# Reading an antibody interface on a HicB family antitoxin

A histidine on one strand of the target was touched by both chains of the starting antibody Fv. The target was a HicB family antitoxin from Verrucomicrobiota, possibly a single domain of it. Every structure and effect on binding described here is a prediction model's presumably reasonable guess, and none was measured.

Target sequence: MTRKQIKAQAAHYAKFVEWSDEDQCFIGRCPEIMAGGVHGGDEARVYAELCQAVEEMVGLIHTDGHAMPDPLGKKDFSGKFVLRVEPAMHHRLAAKALAAGESLNSFCVKTLVKA

Starting Fv: VH: QVQLVQSGAEVKKPGASVKVSCKASGYTITKYNIHWVRQAPGQRLEWMGDIEANIGYTGYNQKFKGRVTITRDTSASTAYMELSSLRSEDTAVYYCARDGGLGLRSWGQGTLVTVSS VL: DIVMTQSPLSLPVTPGEPASISCRSRQSSLFSSFKSSLAWYLQKPGQSPQLLIYKVSNRYSGVPDRFSGSGSGTDFTLKISRVEAEDVGVYYCFQIFSYPVTFGGGTKLEIK

This is the structural model for those sequences.
């Protein structure tokens, strides 16, 4: 792969940089392709290190002749999952949905969209 | 305060399966990956696989890919590792450990799995 | 797979003396981000492993300053400036740069 192809492939993987209160630093991760992460005190530098790490990982996978992981965005999601809540929360959500004239699912979807 | 508490020791026959649990407390289980690492008697630590905290994306050591399944139940704050088609060389202590990006920090106490005929 | 090779395999040390443990990674090329994944663990007798050093040279919380890590490229070193009896155990280097995650073969530190 060329450097340009590596950068293009690496750009498809979702990258996250978040502050860790436990570790008192920013932690950068790319779970689709990397087991580990990068860290540091400067958010922008952590993101840059993460991008470099993902590019190096793409290059390594290609050199080793392994199949490149499909990006998460190409994965089929059913749109269906199980959410387990406390009974009191379940009751409150059901009551709010009823008051709004909606199914429990419709009400929850509207609430989750605001997340 | 962070604790990973594993299920108890097991004795299994060749060909059976084992499922080891790892219950997490003192942190939000969806914020940290859980790794499984084993150690046969007198041998080095050997990584088996991991499960990503939020989405549940798994990674496996190809040595075990056909036999190991890592899952979790976020409502119970528990991760699981199941190893099938057990052989005598699978006799080992099995550890869970959490990873927040700085390495495998908190380790469970270990679970001895003995495979004998 | 990235193979991690440690030396020595056995390290008897007199209390109060320094100790040095070497770790080499076998990689297809030099990766600038490899150091972010390089760590050292201590497994004391009968215990689970514990993190000592991450990102080559950073001491984990609660680790005494007599422990230090260094290195670059594929060659890394853990040093103990003055060995104490509580330091007995097996030391492992570790990489989480690529799948599969791998440990070194271990270095057993013993008191003479």
């Amino acid at each position: 792969m060329t450097r340009k192809q590596i950068k293009a492939q690496a750009a498809h993987y979702a990258k996250f940089v978040e502050w860790s209160d436990e570790d008192q630093c920013f932690i950068g991760r790319c779970p689709e392709i990397m087991a580990g992460g990068v860290h540091g005190g400067d958010e922008a530098r952590v993101y840059a290190e993460l991008c470099q790490a993902v590019e190096e990982m793409v290059g390594l996978i290609h050199t080793d002749g392994h199949a490149m992981p499909d990006p998460l965005g190409k994965k089929d999601f059913s749109g269906k999952f199980v959410l387990r809540v406390e009974p009191a929360m379940h009751h409150r959500l059901a009551a709010k949905a009823l008051a709004a004239g909606e199914s429990l699912n419709s009400f929850c979807v509207k609430t989750l969209v605001k997340a | 305060q962070v604790q990973l508490v594993q299920s108890g020791a097991e004795v299994k026959k060749p060909g059976a399966s084992v499922k080891v649990s790892c219950k997490a407390s003192g942190y939000t289980i969806t914020k940290y990956n859980i790794h499984w690492v084993r150690q046969a008697p007198g041998q080095r630590l050997e990584w088996m696989g991991d499960i990503e905290a939020n989405i549940g994306y798994t990674g496996y050591n190809q040595k075990f890919k056909g036999r190991v399944t890592i899952t979790r139940d976020t409502s119970a704050s528990t991760a699981y590792m199941e190893l099938s088609s057990l052989r005598s060389e699978d006799t080992a202590v099995y550890y869970c450990a959490r990873d927040g990006g700085l390495g495998l920090r908190s380790w469970g106490q270990g679970t001895l799995v003995t495979v004998s005929s | 797979d990235i193979v991690m090779t440690q030396s020595p395999l056995s390290l008897p040390v007199t209390p109060g003396e320094p100790a040095s443990i070497s770790c080499r990674s076998r990689q297809s090329s030099l990766f600038s981000s490899f150091k972010s994944s390089l760590a050292w663990y201590l497994q004391k007798p009968g215990q689970s492993p514990q993190l000592l050093i991450y990102k080559v040279s950073n001491r984990y919380s609660g680790v005494p300053d007599r422990f230090s890590g260094s290195g670059s490229g594929t060659d890394f070193t853990l040093k103990i400036s003055r060995v104490e009896a509580e330091d007995v155990g097996v030391y492992y280097c570790f990489q989480i740069f690529s799948y599969p995650v791998t440990f070194g073969g271990g270095t057993k530190l013993e008191i003479k």

Numbering is sequential along each chain. Binder residues are marked VH or VL, and all others belong to the target.

That histidine, H39, lay between two contact regions. CDR-H3 met the acidic loop residues E22 and D23, while CDR-L1 and CDR-L3 covered the loop from M34 to G36 and a helix bearing E56, M57 and L60. The starting Fv served as the first lead.

## The light chain on the M34 loop and the helix

The first candidate carried VL F97L and VL Y99R. The phenylalanine had rested on M57 and L60, the tyrosine on M34 and A35. By the model, this candidate was more likely to bind, and it became the current lead. VL L97 packed against M34 and M57 and formed a backbone hydrogen bond with A35, while VL R99 hydrogen-bonded to the backbone of P31 and M34. Arginine suits exposed carbonyls, and the smaller leucine may have let the loops approach, but their contributions were not separated.

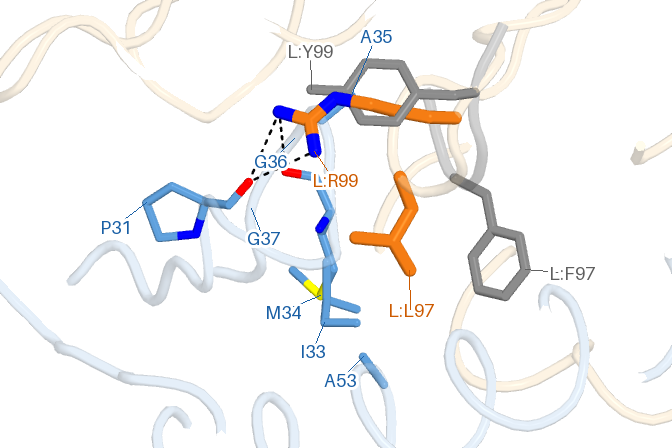
VL F97L and VL Y99R near target P31, M34 and A35, with old side chains gray, new ones orange and target residues blue. Dashes in these pictures mark polar contacts in a single prediction; the text goes by what most predictions agree on, which may be fewer bonds.

VL S33T and VL K55N came next. The serine had hydrogen-bonded to E56, and the lysine had lain against H39. The model judged binding about equally likely, so the lead stayed. VL T33 only grazed the helix and VL N55 still touched H39, suggesting that the serine's bonds were dispensable here.

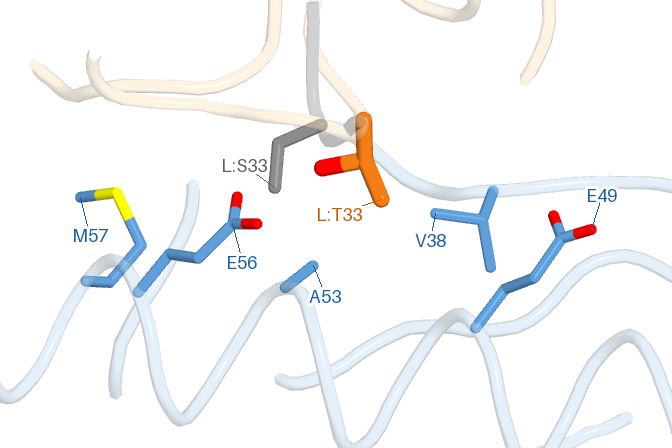
VL S33T beside target E49, A53 and E56.

VH G103A changed a glycine with no steady contact, and VL S98V a serine that brushed M57 and L60. Predicted binding hardly moved, and neither was kept. VH A103 made no lasting contact either. VL V98 packed on M57, but a backbone bond from VL S33 to E56 disappeared, perhaps offsetting any gain.

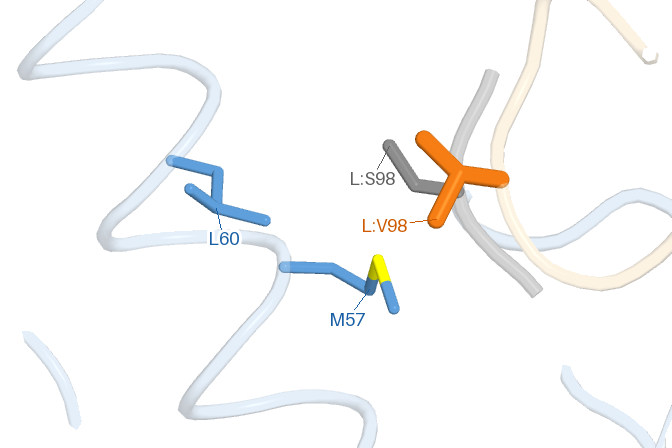
VL S98V beside target M57 and L60.

VL L97Q and VL R99E replaced the leucine on the two methionines and the arginine bonded to the P31 and M34 backbone. This candidate was far less likely to bind, by the model, and was dropped. The pose shifted, VL Q97 lost M34, and VL E99 merely skimmed A35. A carboxylate cannot donate hydrogen bonds to carbonyls, which offers one explanation, though the polar glutamine may have contributed.

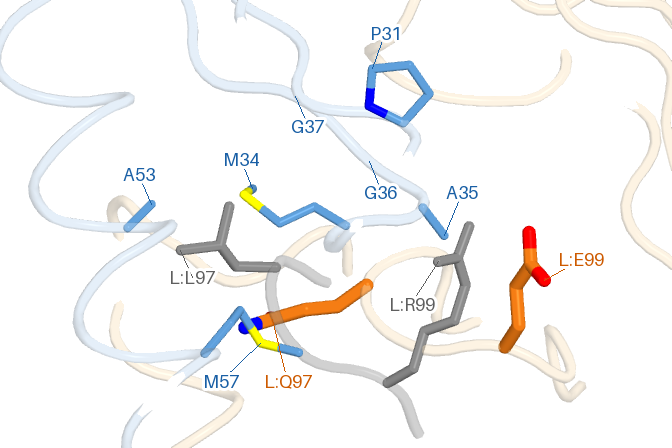
VL L97Q and VL R99E near target P31, M34, A35 and M57.

## The heavy chain around E22, D23 and R29

One candidate combined VH N33S, VH R105E, VL S29T and VL R99Y. VH N33 had lightly touched R29 and A35, and VL S29 had grazed E56. VH R105 had formed a salt bridge with D23, and VL R99 had held the P31 and M34 backbone. The model made binding far less likely, and the lead stood. No reliable pose emerged, so new contacts could not be read. Placing a glutamate by D23 and removing the VL arginine were both plausible causes.

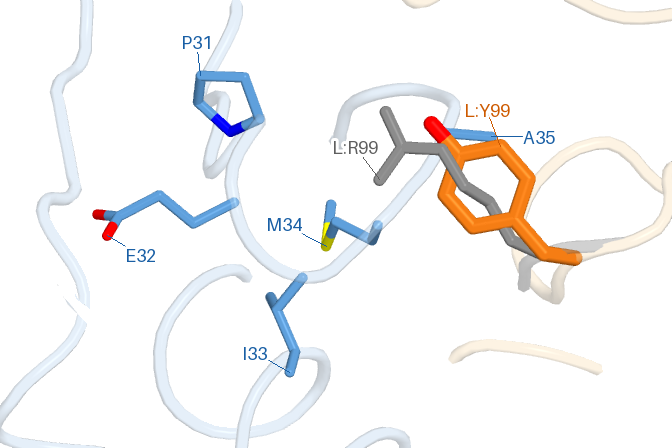
VL R99Y, shown with the target loop from P31 to A35.

VH N33P and VH G100T altered that lightly touching asparagine and a glycine whose backbone bonded to R29. The modelled chance of binding rose, making this the current lead. VH P33 packed on R29, and VH T100 kept the backbone bond. Both residues restrict backbone motion more than their predecessors, so the pair may have steadied the loops.

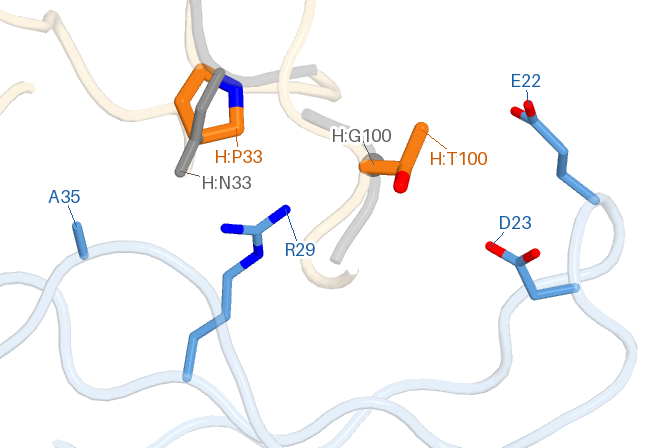
VH G100T and VH N33P near target E22, D23, R29 and A35.

VH Y32F, VH I55F, VH L102F and VH R105V were tried together. The tyrosine had brushed E22 and R29, and the isoleucine had touched F16, P31 and E32. The leucine had covered D23, I27 and H39, and the arginine had paired with E22 and D23. Binding became far less likely in the model, and the set was discarded. All three phenylalanines found packing partners, but VH V105 found none, and VH R98 lost its salt bridge to E22. Leaving the acidic patch without these partners probably hurt, although no mutation was isolated.

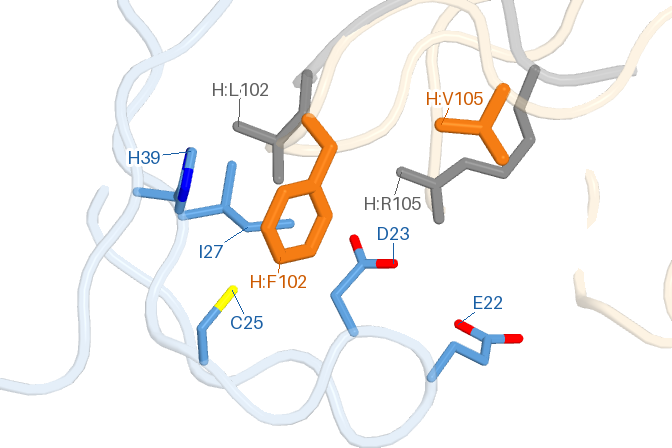
VH L102F and VH R105V near target E22, D23, C25, I27 and H39.

## The strands and the neighbouring loop

VH P33Q and VL I96H replaced the proline on R29 and an isoleucine that packed on A35 and G36, with a backbone bond to the latter. The model rated the candidate about as likely to bind as the lead, which remained. VL H96 preserved those contacts. VH Q33 bonded to the A35 backbone and VH Y57 to that of E32, while VH D99 and VH T100 lost their bonds to R29. One set of polar contacts apparently substituted for another.

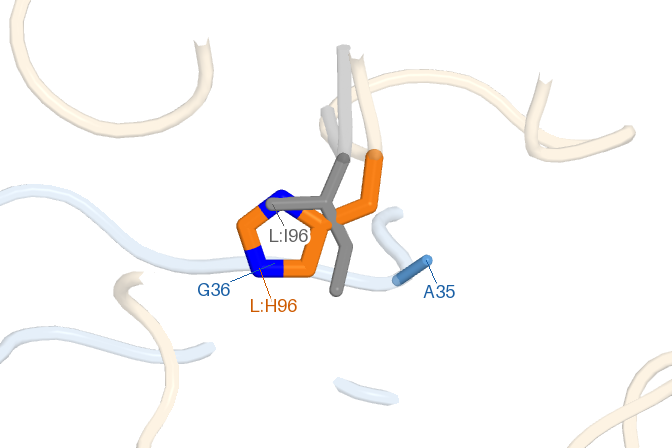
VL I96H against target A35 and G36.

VH T100G was paired with VL S36N. The threonine's backbone had bonded to R29, and the serine had packed on V38 and H39 and hydrogen-bonded to H39. Again the predicted likelihood of binding held level, and the lead was retained. VH G100 only brushed D23, I27 and R29, and VL N36 kept just V38. Neither original side chain seemed essential.

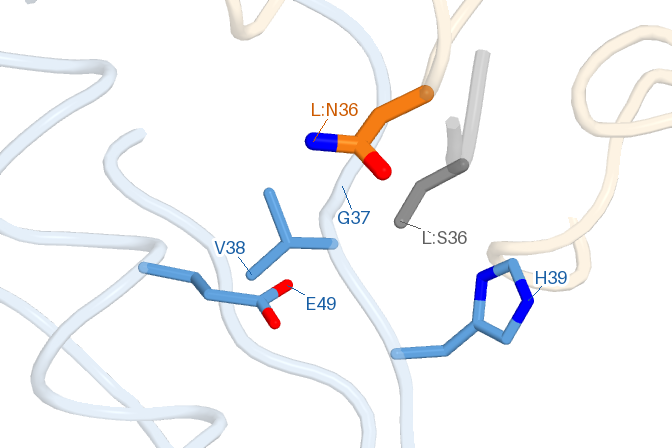
VL S36N near target V38 and H39.

The same positions, with their bonds to R29 and H39, then received VH T100W and VL S36H. By the model, binding was neither more nor less likely, and nothing was carried forward. VL H36 lost H39, but VH W100 packed on it and bonded to its backbone. VH Y32 also gained contacts with S20, E22 and D23. The heavy chain may have compensated for the light chain's loss.

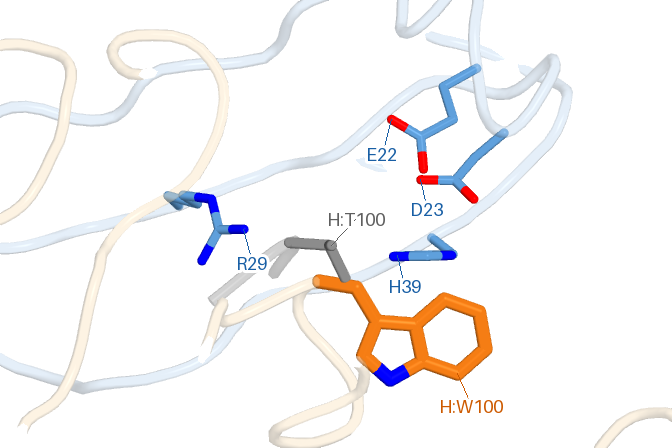
VH T100W near target E22, D23, R29 and H39.

## CDR-H3 and the CDR-L1 edge

Another candidate joined VH N54M, VH R98K, VH T100A and VL S33H. In that order, the old residues had touched F16, formed a salt bridge with E22, bonded through the backbone to R29, and hydrogen-bonded to E56. It was less likely to bind, by the model, and was set aside. VH M54 and VH K98 kept their partners, and VL H33 bonded to both E49 and E56. Backbone bonds to R29 vanished, as did the packing of VL L97 on M57. Since the R29 bonds had been lost harmlessly before, the contacts did not clearly explain the decline.

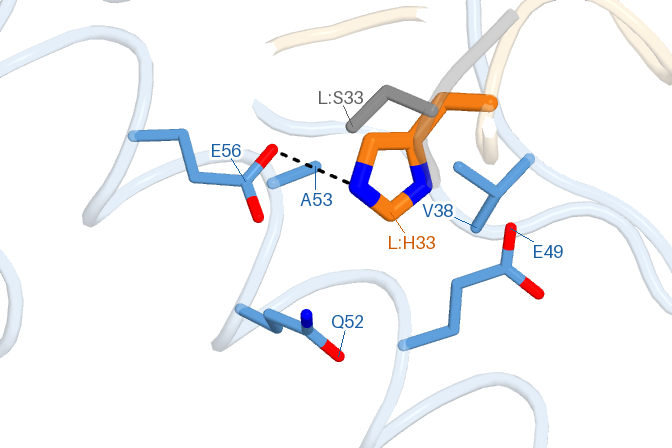
VL S33H among target E49, Q52, A53 and E56.

VH G101D came with VL S33T. The glycine had shared a backbone hydrogen bond with G37, and the serine had bonded to E56. The predicted chance of binding fell sharply, leaving the lead in place. VL T33 kept the E56 bond. VH D101 lost the G37 bond and pressed against D23, I27 and H39, and backbone bonds to R29 disappeared. Because VL S33T had been tolerated in an earlier pairing, the aspartate was the stronger suspect, probably through repulsion from D23 and crowding.

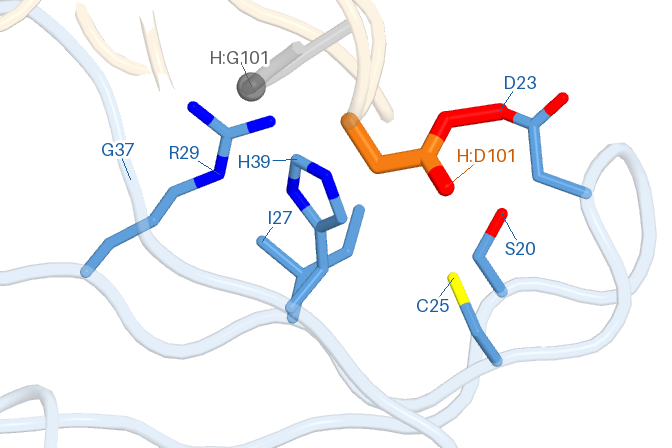
VH G101D among target D23, I27, G37 and H39.

## CDR-L3 and the surrounding loops

VH H35I, VH L102K, VL K35Y and VL L97E formed the next candidate. The histidine had grazed A35, and the lysine had paired with E49. The VH leucine had covered D23, I27 and H39, and the VL leucine M34 and M57. The model found binding less likely, so these were not adopted. VH I35 and VL Y35 had no steady partners, and VH K102 bonded to the D23 backbone but lost I27. VL E97 kept the leucine's contacts, placing a charge against two methionines. That mismatch or the lost E49 salt bridge could have been responsible.

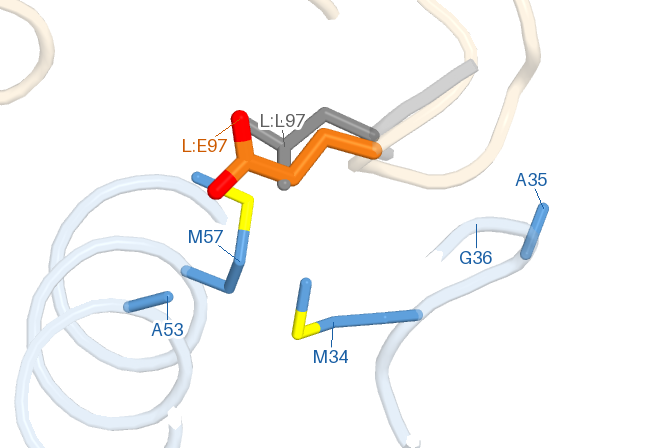
VL L97E near target M34, A35 and M57.

VL S32G, VL Y54N, VL K55L and VL L97P were also made together. The serine had bonded to Q52 and E56, the framework tyrosine had brushed D23, and the lysine had touched H39. The leucine had packed on both methionines and bonded to the A35 backbone. This candidate was more likely to bind, by the model, and became the current lead. VL G32 and VL N54 made no steady contact, VL L55 lay on H39, and VL P97 preserved the leucine's interactions. Elsewhere, VL F34 gained M34, while VH Y57 and VH D99 bonded to the backbone of E32 and G36, respectively. Proline may have fixed CDR-L3 in a suitable shape, but the credit belonged to the group.

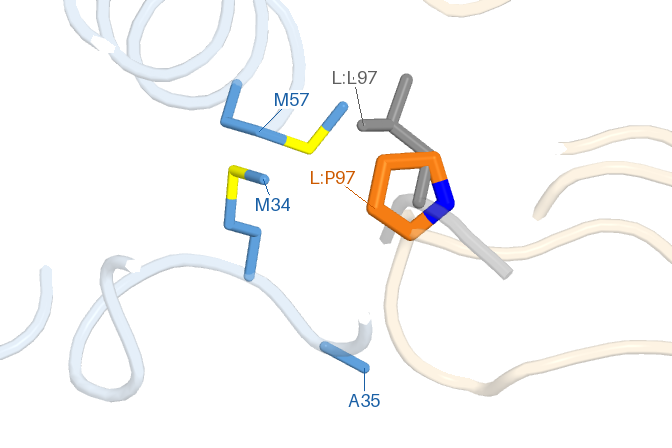
VL L97P against target M34, A35 and M57.

## What the target asks of a binder

That last lead was the best overall, with a confidently predicted interface and a far greater modelled likelihood of binding than the start. It carried VH N33P and VH G100T, with VL S32G, VL Y54N, VL K55L, VL F97P and VL Y99R.

Final Fv: VH: QVQLVQSGAEVKKPGASVKVSCKASGYTITKYPIHWVRQAPGQRLEWMGDIEANIGYTGYNQKFKGRVTITRDTSASTAYMELSSLRSEDTAVYYCARDTGLGLRSWGQGTLVTVSS VL: DIVMTQSPLSLPVTPGEPASISCRSRQSSLFGSFKSSLAWYLQKPGQSPQLLINLVSNRYSGVPDRFSGSGSGTDFTLKISRVEAEDVGVYYCFQIPSRPVTFGGGTKLEIK

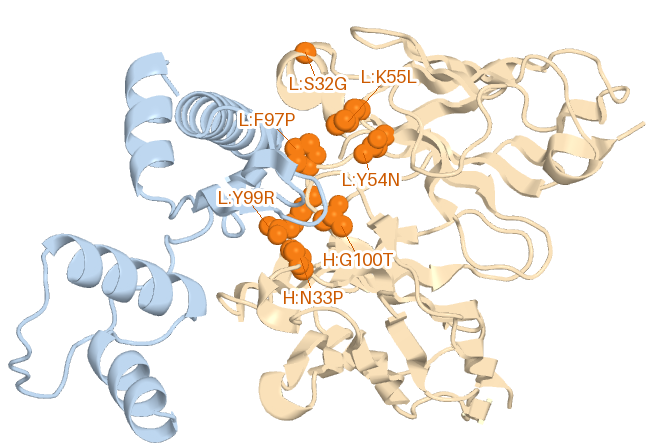
The final complex, with the target pale blue, the binder pale orange and side chains that differ from the start as orange spheres.

The predictions favored nonpolar cover for M34 and M57, supplied by VL P97 and VL F34, and a hydrogen-bond donor such as VL R99 for the P31 and M34 backbone. They favored positive partners for E22 and D23, as at VH R98 and VH R105. Leucines at VH 102 and VL 55 covered H39, while VH P33, VH D99 and VH T100 met R29. Individual hydrogen bonds to R29, H39 and E56 appeared exchangeable.

Although mutations always came in groups, the predictions argued against acidic residues at VH 101 or VH 105 near D23, polar or charged residues at VL 97, and giving up the arginine at VH 105 or VL 99.